# Editing a minibinder against the transcriptional antiterminator Rof

The target was Rof from Ectothiorhodospiraceae.

Target sequence: MTRPPPYSPMDCERYSELELAIVRRRALRLRWIGRAVTHLEVVYPEDLRTRRHGEYLVLRDQLHRRRFLRLDRITDFSELGPAEVEPAAKSRP

Starting binder: EREALEEAERIVRRYAEELDPEGLVAAFREWLRKNPGNPHVTEIASAIYRRALRRIRRRLERR

Predicted starting complex, target first:
Amino acid sequence: MTRPPPYSPMDCERYSELELAIVRRRALRLRWIGRAVTHLEVVYPEDLRTRRHGEYLVLRDQLHRRRFLRLDRITDFSELGPAEVEPAAKSRP
Amino acid sequence: EREALEEAERIVRRYAEELDPEGLVAAFREWLRKNPGNPHVTEIASAIYRRALRRIRRRLERR
């Protein structure tokens, strides 16, 4: 039996939540690891893509820029309901 | 093992024909609960399931 050890595959149940969020066109509150920091963002998932060495979430951020995140860098996420789509982040002192 | 995989394939085929991604997710979640202890079987079934779910989504996007 061959395992793909180069990256840790996302749990199947969580993968399903991503697929459903795409179908439902729902935003996600998503936590992911960048090079030096952990990010927490609201994103709009568009697609899941499989490559040789990983699976990627294709998404748009709140500036509508398309981004690709490898699934093993995503540490947590939750689907936002329609009422929760509001950008509630107000970080002005 | 073989019986579990045959069930997984049946689930996938049924919901793929109905273009029902939510039903597929629910049915596969239940399948996972019934088959918790065999990572080899779970890995194979998960691959079949992920491919099917993506295929359903892409078909829904075409319509």

Every structure and outcome here reflects a computational prediction, not a laboratory measurement.

## V25F, S46N and R50E

The V25F/S46N/R50E mutant seemingly had far lower predicted affinity than the starting design, which remained the template, the best design so far. Originally, binder Val25 lay against target Ser16 and Leu20, Ser46 against target Cys12, and Arg50 against target Tyr15 while pairing with Glu55. The mutant could not be placed reliably. Repulsion between the new glutamate and target Glu55 was one plausible cause.

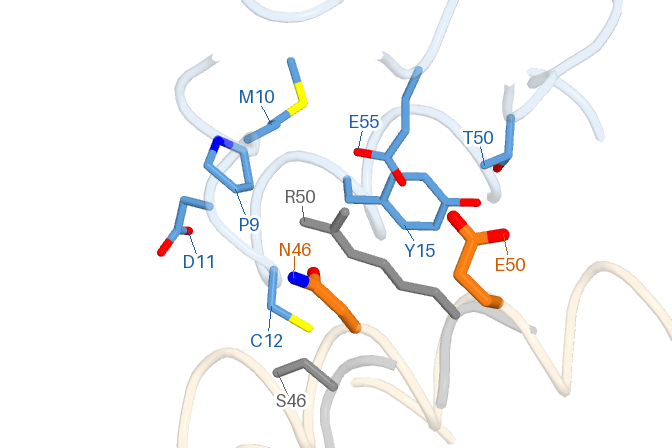
R50E and S46N overlaid on the earlier pose near target Cys12, Tyr15 and Glu55, with old side chains gray, new ones orange and target residues blue. Only one of the repeated predictions is pictured each time, with dashes for its possible hydrogen bonds; a bond that most other predictions lack is treated as absent in the text.

## R50K and E61L

The predicted outcome of R50K and E61L for target engagement was a large improvement. Binder Lys50 kept arginine's contact with target Tyr15 and its salt bridge to Glu55. Leu61 settled against target Ile22, which the glutamate had only grazed. That hydrophobic contact may explain the gain, although neither edit was tested alone. Both entered the template.

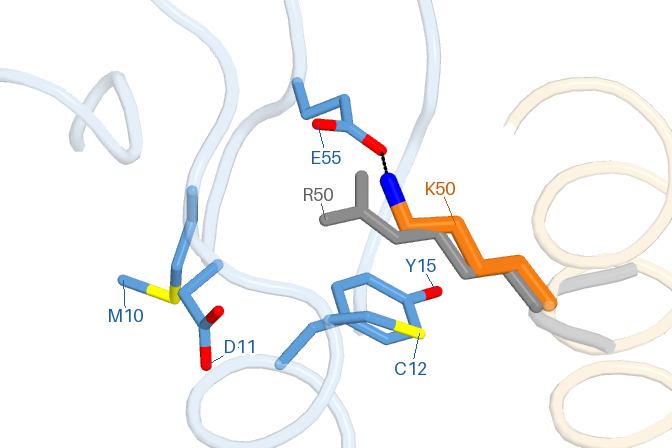
R50K beside target Tyr15 and Glu55.

## P21I and Y49F

For P21I with Y49F, the direction of predicted binding was sharply downward, and the template stood. Binder Pro21 had touched target Val23, while Tyr49 had met target Cys12 and hydrogen-bonded to Ser16. No dependable complex emerged. Phenylalanine lacks the hydroxyl for that bond, but replacing proline could also have altered the start of the binder's second helix.

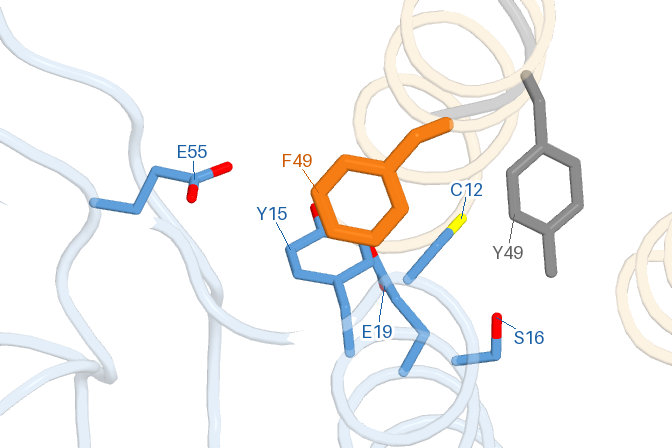
Y49F overlaid on the earlier pose near target Cys12 and Ser16.

## K50A, R54V, R57M and R58Y

According to the model, K50A, R54V, R57M and R58Y greatly decreased binding, so none was kept. The template had salt bridges from Lys50 to target Glu55, Arg57 to target Glu19 and Asp47, and Arg58 to target Asp47, plus a hydrogen bond from Arg54 to target Thr50. The mutant's placement was uncertain, probably because this acidic surface had lost four positively charged partners.

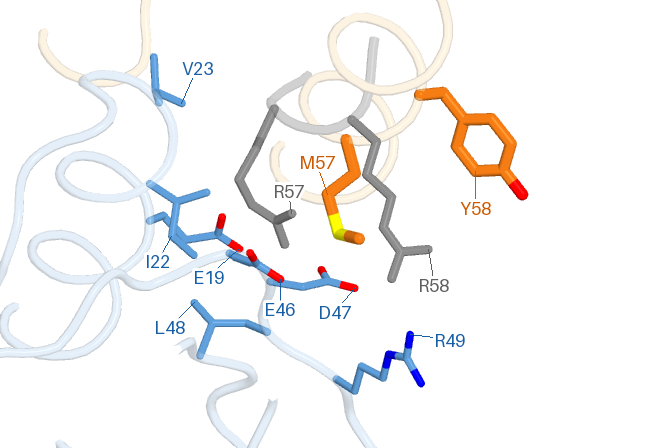
R57M and R58Y overlaid on the earlier pose near target Glu19, Asp47 and Arg49.

## L32R, S46F and R63Q

Applied to the template, L32R, S46F and R63Q favored predicted binding and were carried forward. Binder Leu32 had lacked a stable contact, whereas the longer, positive Arg32 reached target Cys12 and formed a salt bridge with Glu13. Phe46 rested on target Cys12, which the small serine had scarcely reached. Binder position 63 had no consistent partner before or after, so the other two edits seemed the likelier contributors.

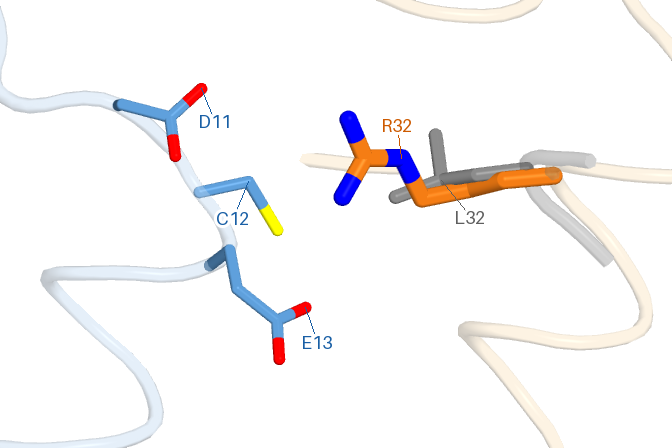
L32R beside target Asp11, Cys12 and Glu13.

## V25L, F46Y and L61K

The mutant assessed next, V25L/F46Y/L61K, had far weaker predicted binding than the template and was discarded. Binder Leu25 kept target Ser16 but lost Leu20. Tyr46 retained target Cys12 and added a hydrogen bond to the Met10 backbone, while Lys61, like the leucine in this template, only brushed the target. The lost hydrophobic contact may have outweighed the new bond and the packing gained elsewhere.

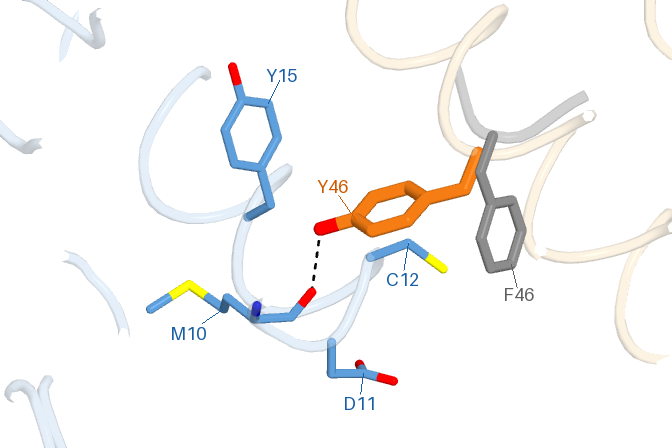
F46Y beside target Met10 and Cys12.

## F28W, R32L, R54K and R58A

With F28W, R32L, R54K and R58A, predicted affinity appeared lower, and the template was retained. Binder Trp28 preserved packing against target Cys12, and Lys54 replaced marginal contacts with a hydrogen bond to the target's Leu48 backbone. However, Leu32 and Ala58 gave up salt bridges to target Glu13 and Asp47, respectively, which probably cost more than that bond returned.

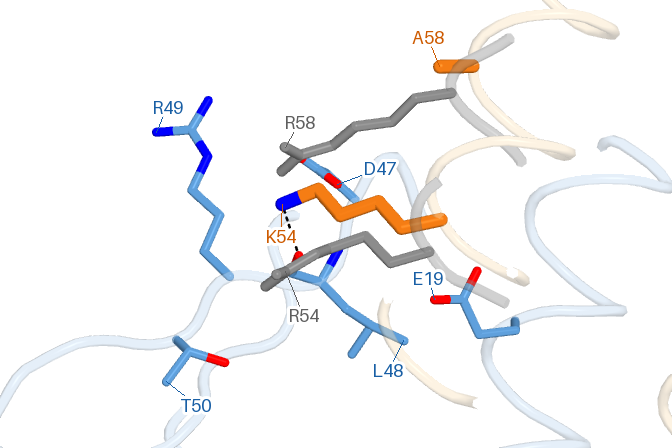
R54K and R58A beside target Asp47, Leu48 and Thr50.

## V25Y and K50W

The computed outcome of V25Y and K50W was a large loss of engagement, and neither was adopted. Binder Val25 had fitted against target Ser16 and Leu20, and Lys50 against target Tyr15 and Glu55. The model found no convincing arrangement for the mutant. The bulky rings may have crowded these sites, and tryptophan could not supply the salt bridge.

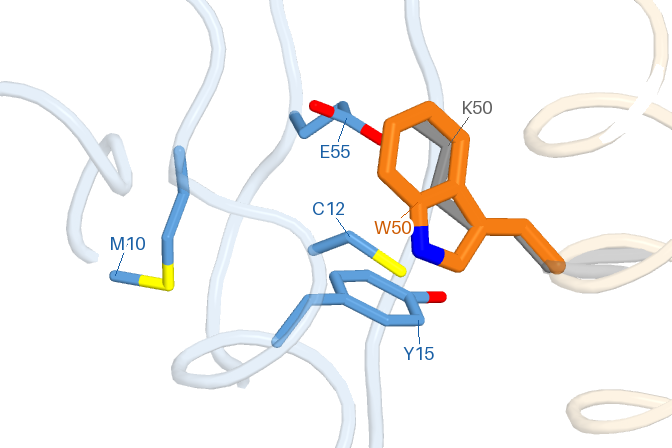
K50W overlaid on the earlier pose near target Tyr15 and Glu55.

## R29E, R32K, K50M and L61Q

For R29E, R32K, K50M and L61Q, modelled binding moved steeply downward, leaving the template unchanged. The binder sat differently. Its positions 29 and 32 abandoned target Glu13, with Glu29 pairing with target Arg24 and Lys32 with target Glu19. Met50 left target Tyr15 and Glu55 for Ile22 and Val23, while binder position 61 stayed peripheral. The new salt bridges apparently did not compensate for the original ones.

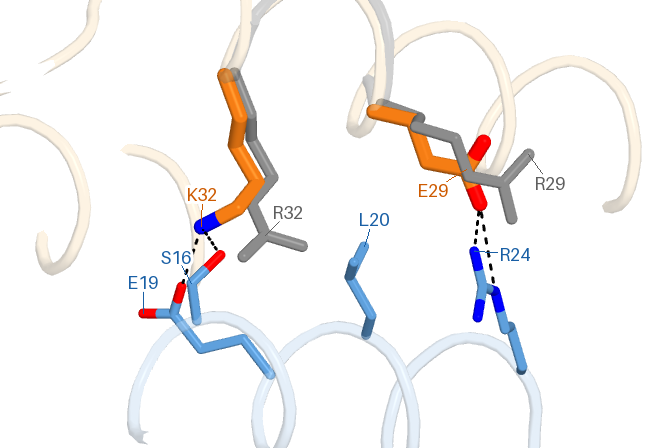
R32K and R29E near target Glu19 and Arg24, with the old binder overlaid on the new pose.

## V25L, R32N and R57K

The model indicated that V25L, R32N and R57K strongly decreased binding, and they were dropped. Binder Lys57 preserved arginine's salt bridges and packing, but Asn32 lost target Cys12 and Glu13. Leu25 again lost target Leu20, and binder Pro21 left target Val23. The recurrence suggested that leucine fitted binder position 25 less well than the compact valine, although it was never tested alone.

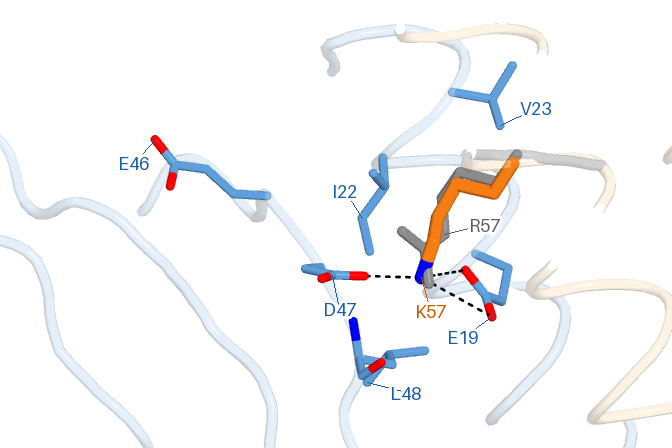
R57K beside target Glu19, Ile22, Val23 and Asp47.

## E1S, E9M, L19G and A52V

Introduced into the template, E1S, E9M, L19G and A52V favored computed binding, and all four were kept. Binder positions 1 and 19 lay in loops, 9 in the first helix and 52 in the third. None consistently touched the target before or after, so their contacts did not explain the gain. An effect on the binder's own fold was possible.

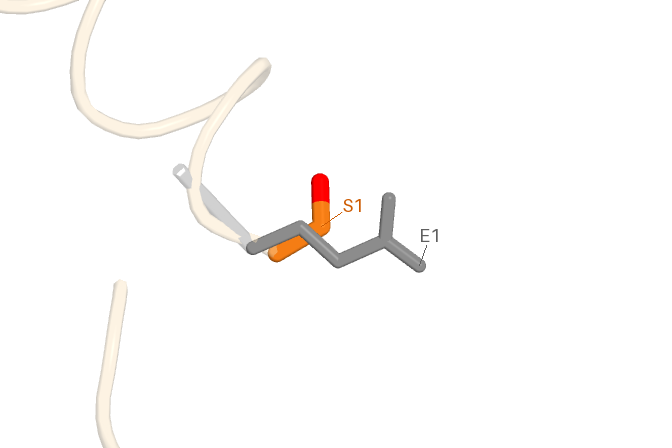
E1S, with no target residue near enough to be drawn.

## F28V, K50Q and R57G

Assessed against the template, the F28V/K50Q/R57G mutant had much weaker predicted binding and was set aside. Binder Val28 no longer reached target Cys12. Gln50 kept target Tyr15 but exchanged the Glu55 salt bridge for a hydrogen bond. Gly57 lost the bridges to target Glu19 and Asp47 and nearly all packing. Hydrogen bonds from binder Tyr49, Arg54 and Arg58 also disappeared, suggesting that the disruption had spread.

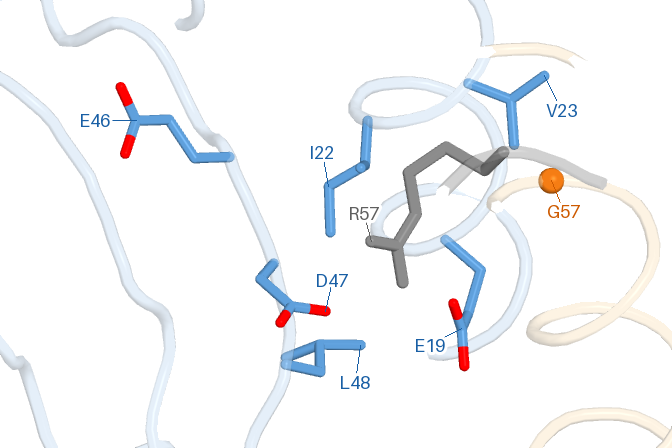
R57G beside target Glu19, Val23 and Asp47.

## Y49S, L53Y, R54M and R57K

The Y49S/L53Y/R54M/R57K mutant seemed far lower in predicted affinity and did not replace the template. Binder Tyr49 and Arg54 had hydrogen-bonded to target Ser16 and Thr50, while binder Leu53 and Arg57 had both met target Glu19. The new contacts could not be trusted. Serine was probably too short to substitute for tyrosine, and methionine lacked arginine's hydrogen-bond donors.

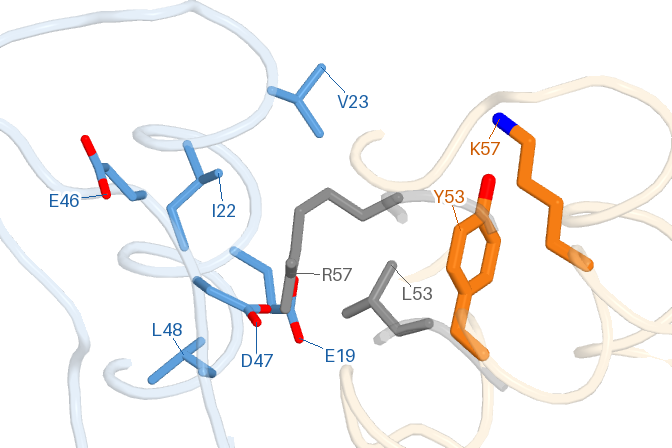
R57K and L53Y overlaid on the earlier pose near target Glu19 and Asp47.

## R29E, R54A and R58K

The modelled result of R29E, R54A and R58K was a large loss of engagement, so the template stayed. The binder shifted: its Glu29 lost target Glu13, Ala54 lost the bond to target Thr50, and Lys58 left target Asp47 and Leu48 for Pro9. Binder Arg32 lost its salt bridge too. As in the earlier R29E mutant, repulsion from target Glu13 may have contributed.

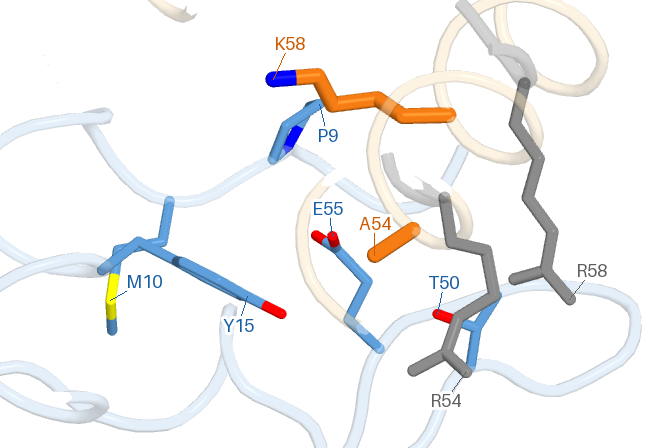
R58K and R54A near target Pro9, Tyr15 and Thr50, with the old binder overlaid on the new pose.

## P21Y, R29N and F46L

With P21Y, R29N and F46L, predicted binding went sharply downward, and the edits were not retained. Binder Tyr21 kept target Val23, added packing against Glu19 and Leu20, and hydrogen-bonded to Glu19. Leu46 still touched target Cys12. However, the neutral Asn29 lost its salt bridge to target Glu13, as did binder Arg32, which plausibly outweighed the added contacts.

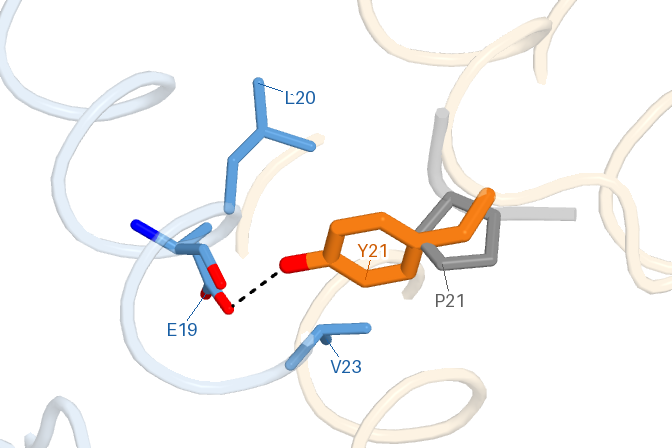
P21Y beside target Glu19, Leu20 and Val23.

## E22D, K50R, R57M and L61F

According to the model, E22D, K50R, R57M and L61F greatly reduced binding, and the template remained. Binder Glu22 had paired with target Arg24, and Leu61 had touched target Ile22. The mutant's docking was unresolved. Arginine at binder position 50 had reached target Glu55 in the starting design, so suspicion fell more on Met57, which could not form salt bridges to target Glu19 and Asp47.

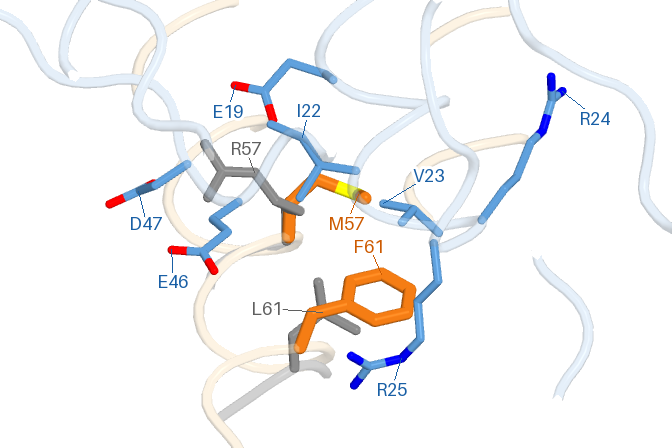
R57M and L61F overlaid on the earlier pose near target Glu19, Ile22 and Asp47.

## F28Y, L53M, R54H and R57E

Applied together, F28Y, L53M, R54H and R57E strongly disfavored predicted binding and were rejected. Binder Phe28, Leu53 and Arg54 had contacted target Cys12, Glu19 and Thr50, respectively. No reliable structure showed their replacements at work. Charge reversal offered the simplest explanation, since binder Glu57 would have faced the acidic target residues Glu19 and Asp47.

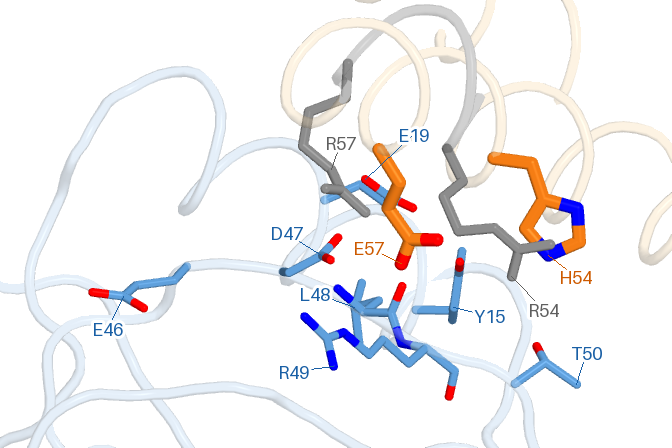
R54H and R57E overlaid on the earlier pose near target Glu19, Asp47 and Thr50.

## P21I, F46I, Y49L and L61V

The mutant assessed here, P21I/F46I/Y49L/L61V, had far weaker computed binding than the template and was not kept. Binder position 21 moved from target Val23 to Leu20, and Ile46 stayed on target Cys12. Leu49 lost the hydrogen bond to target Ser16, and Val61 only skimmed target Ile22. Binder Arg32 switched from target Glu13 to Asp11. The smaller side chains on the third helix may have loosened the fit.

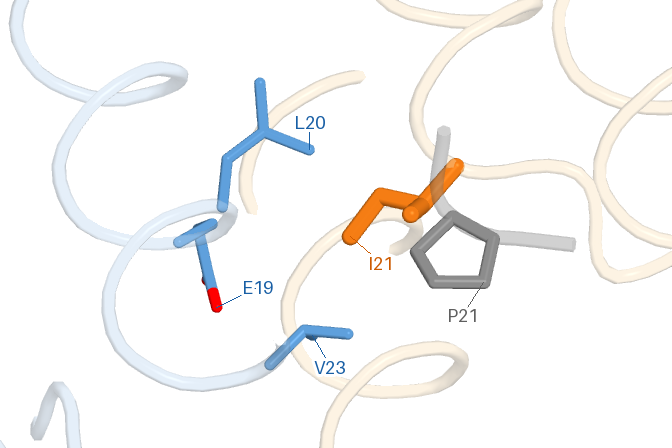
P21I beside target Glu19, Leu20 and Val23.

## The resulting design

The best design carried R50K, E61L, L32R, S46F, R63Q, E1S, E9M, L19G and A52V. Its interface was confidently modelled, and its predicted binding was far better than that of the start. In this complex, binder Gln63 also hydrogen-bonded to the backbone of target Glu46.

Final sequence: SREALEEAMRIVRRYAEEGDPEGLVAAFREWRRKNPGNPHVTEIAFAIYKRVLRRIRRRLLRQ

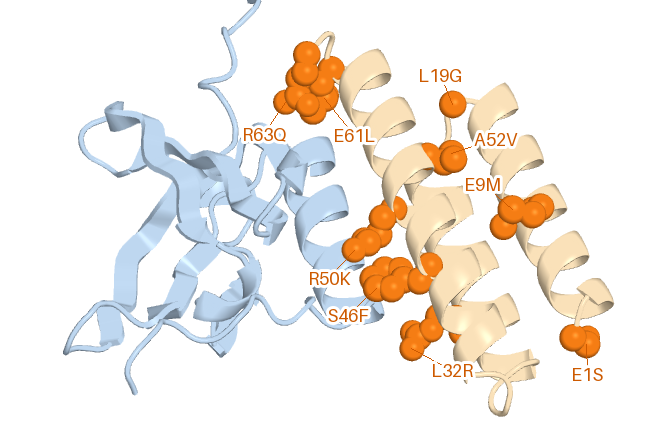
The whole final complex, with the target pale blue, the binder pale orange and side chains that differ from the start as orange spheres.

## What Rof wants from a binder

The predictions favored positive side chains on the binder's second and third helices, facing the target's acids: Arg29 and Arg32 for target Glu13, Lys50 for target Glu55, Arg57 for target Glu19 and Asp47, and Arg58 for target Asp47. Binder Glu22 supplied the opposite charge for target Arg24.

They also favored close packing, with aromatic Phe28, Phe46 and Tyr49 around target Cys12, compact Val25 against target Ser16 and Leu20, and nonpolar Pro21, Leu53 and Leu61 against target Val23, Glu19 and Ile22, respectively. Binder Tyr49 and Arg54 added hydrogen bonds to target Ser16 and Thr50.

The predictions disfavored mutants with neutral or acidic residues at binder positions 29, 50 or 57, larger residues at 25, or replacements for Pro21 or Tyr49. Because edits always came in groups, each single-position preference remained an inference.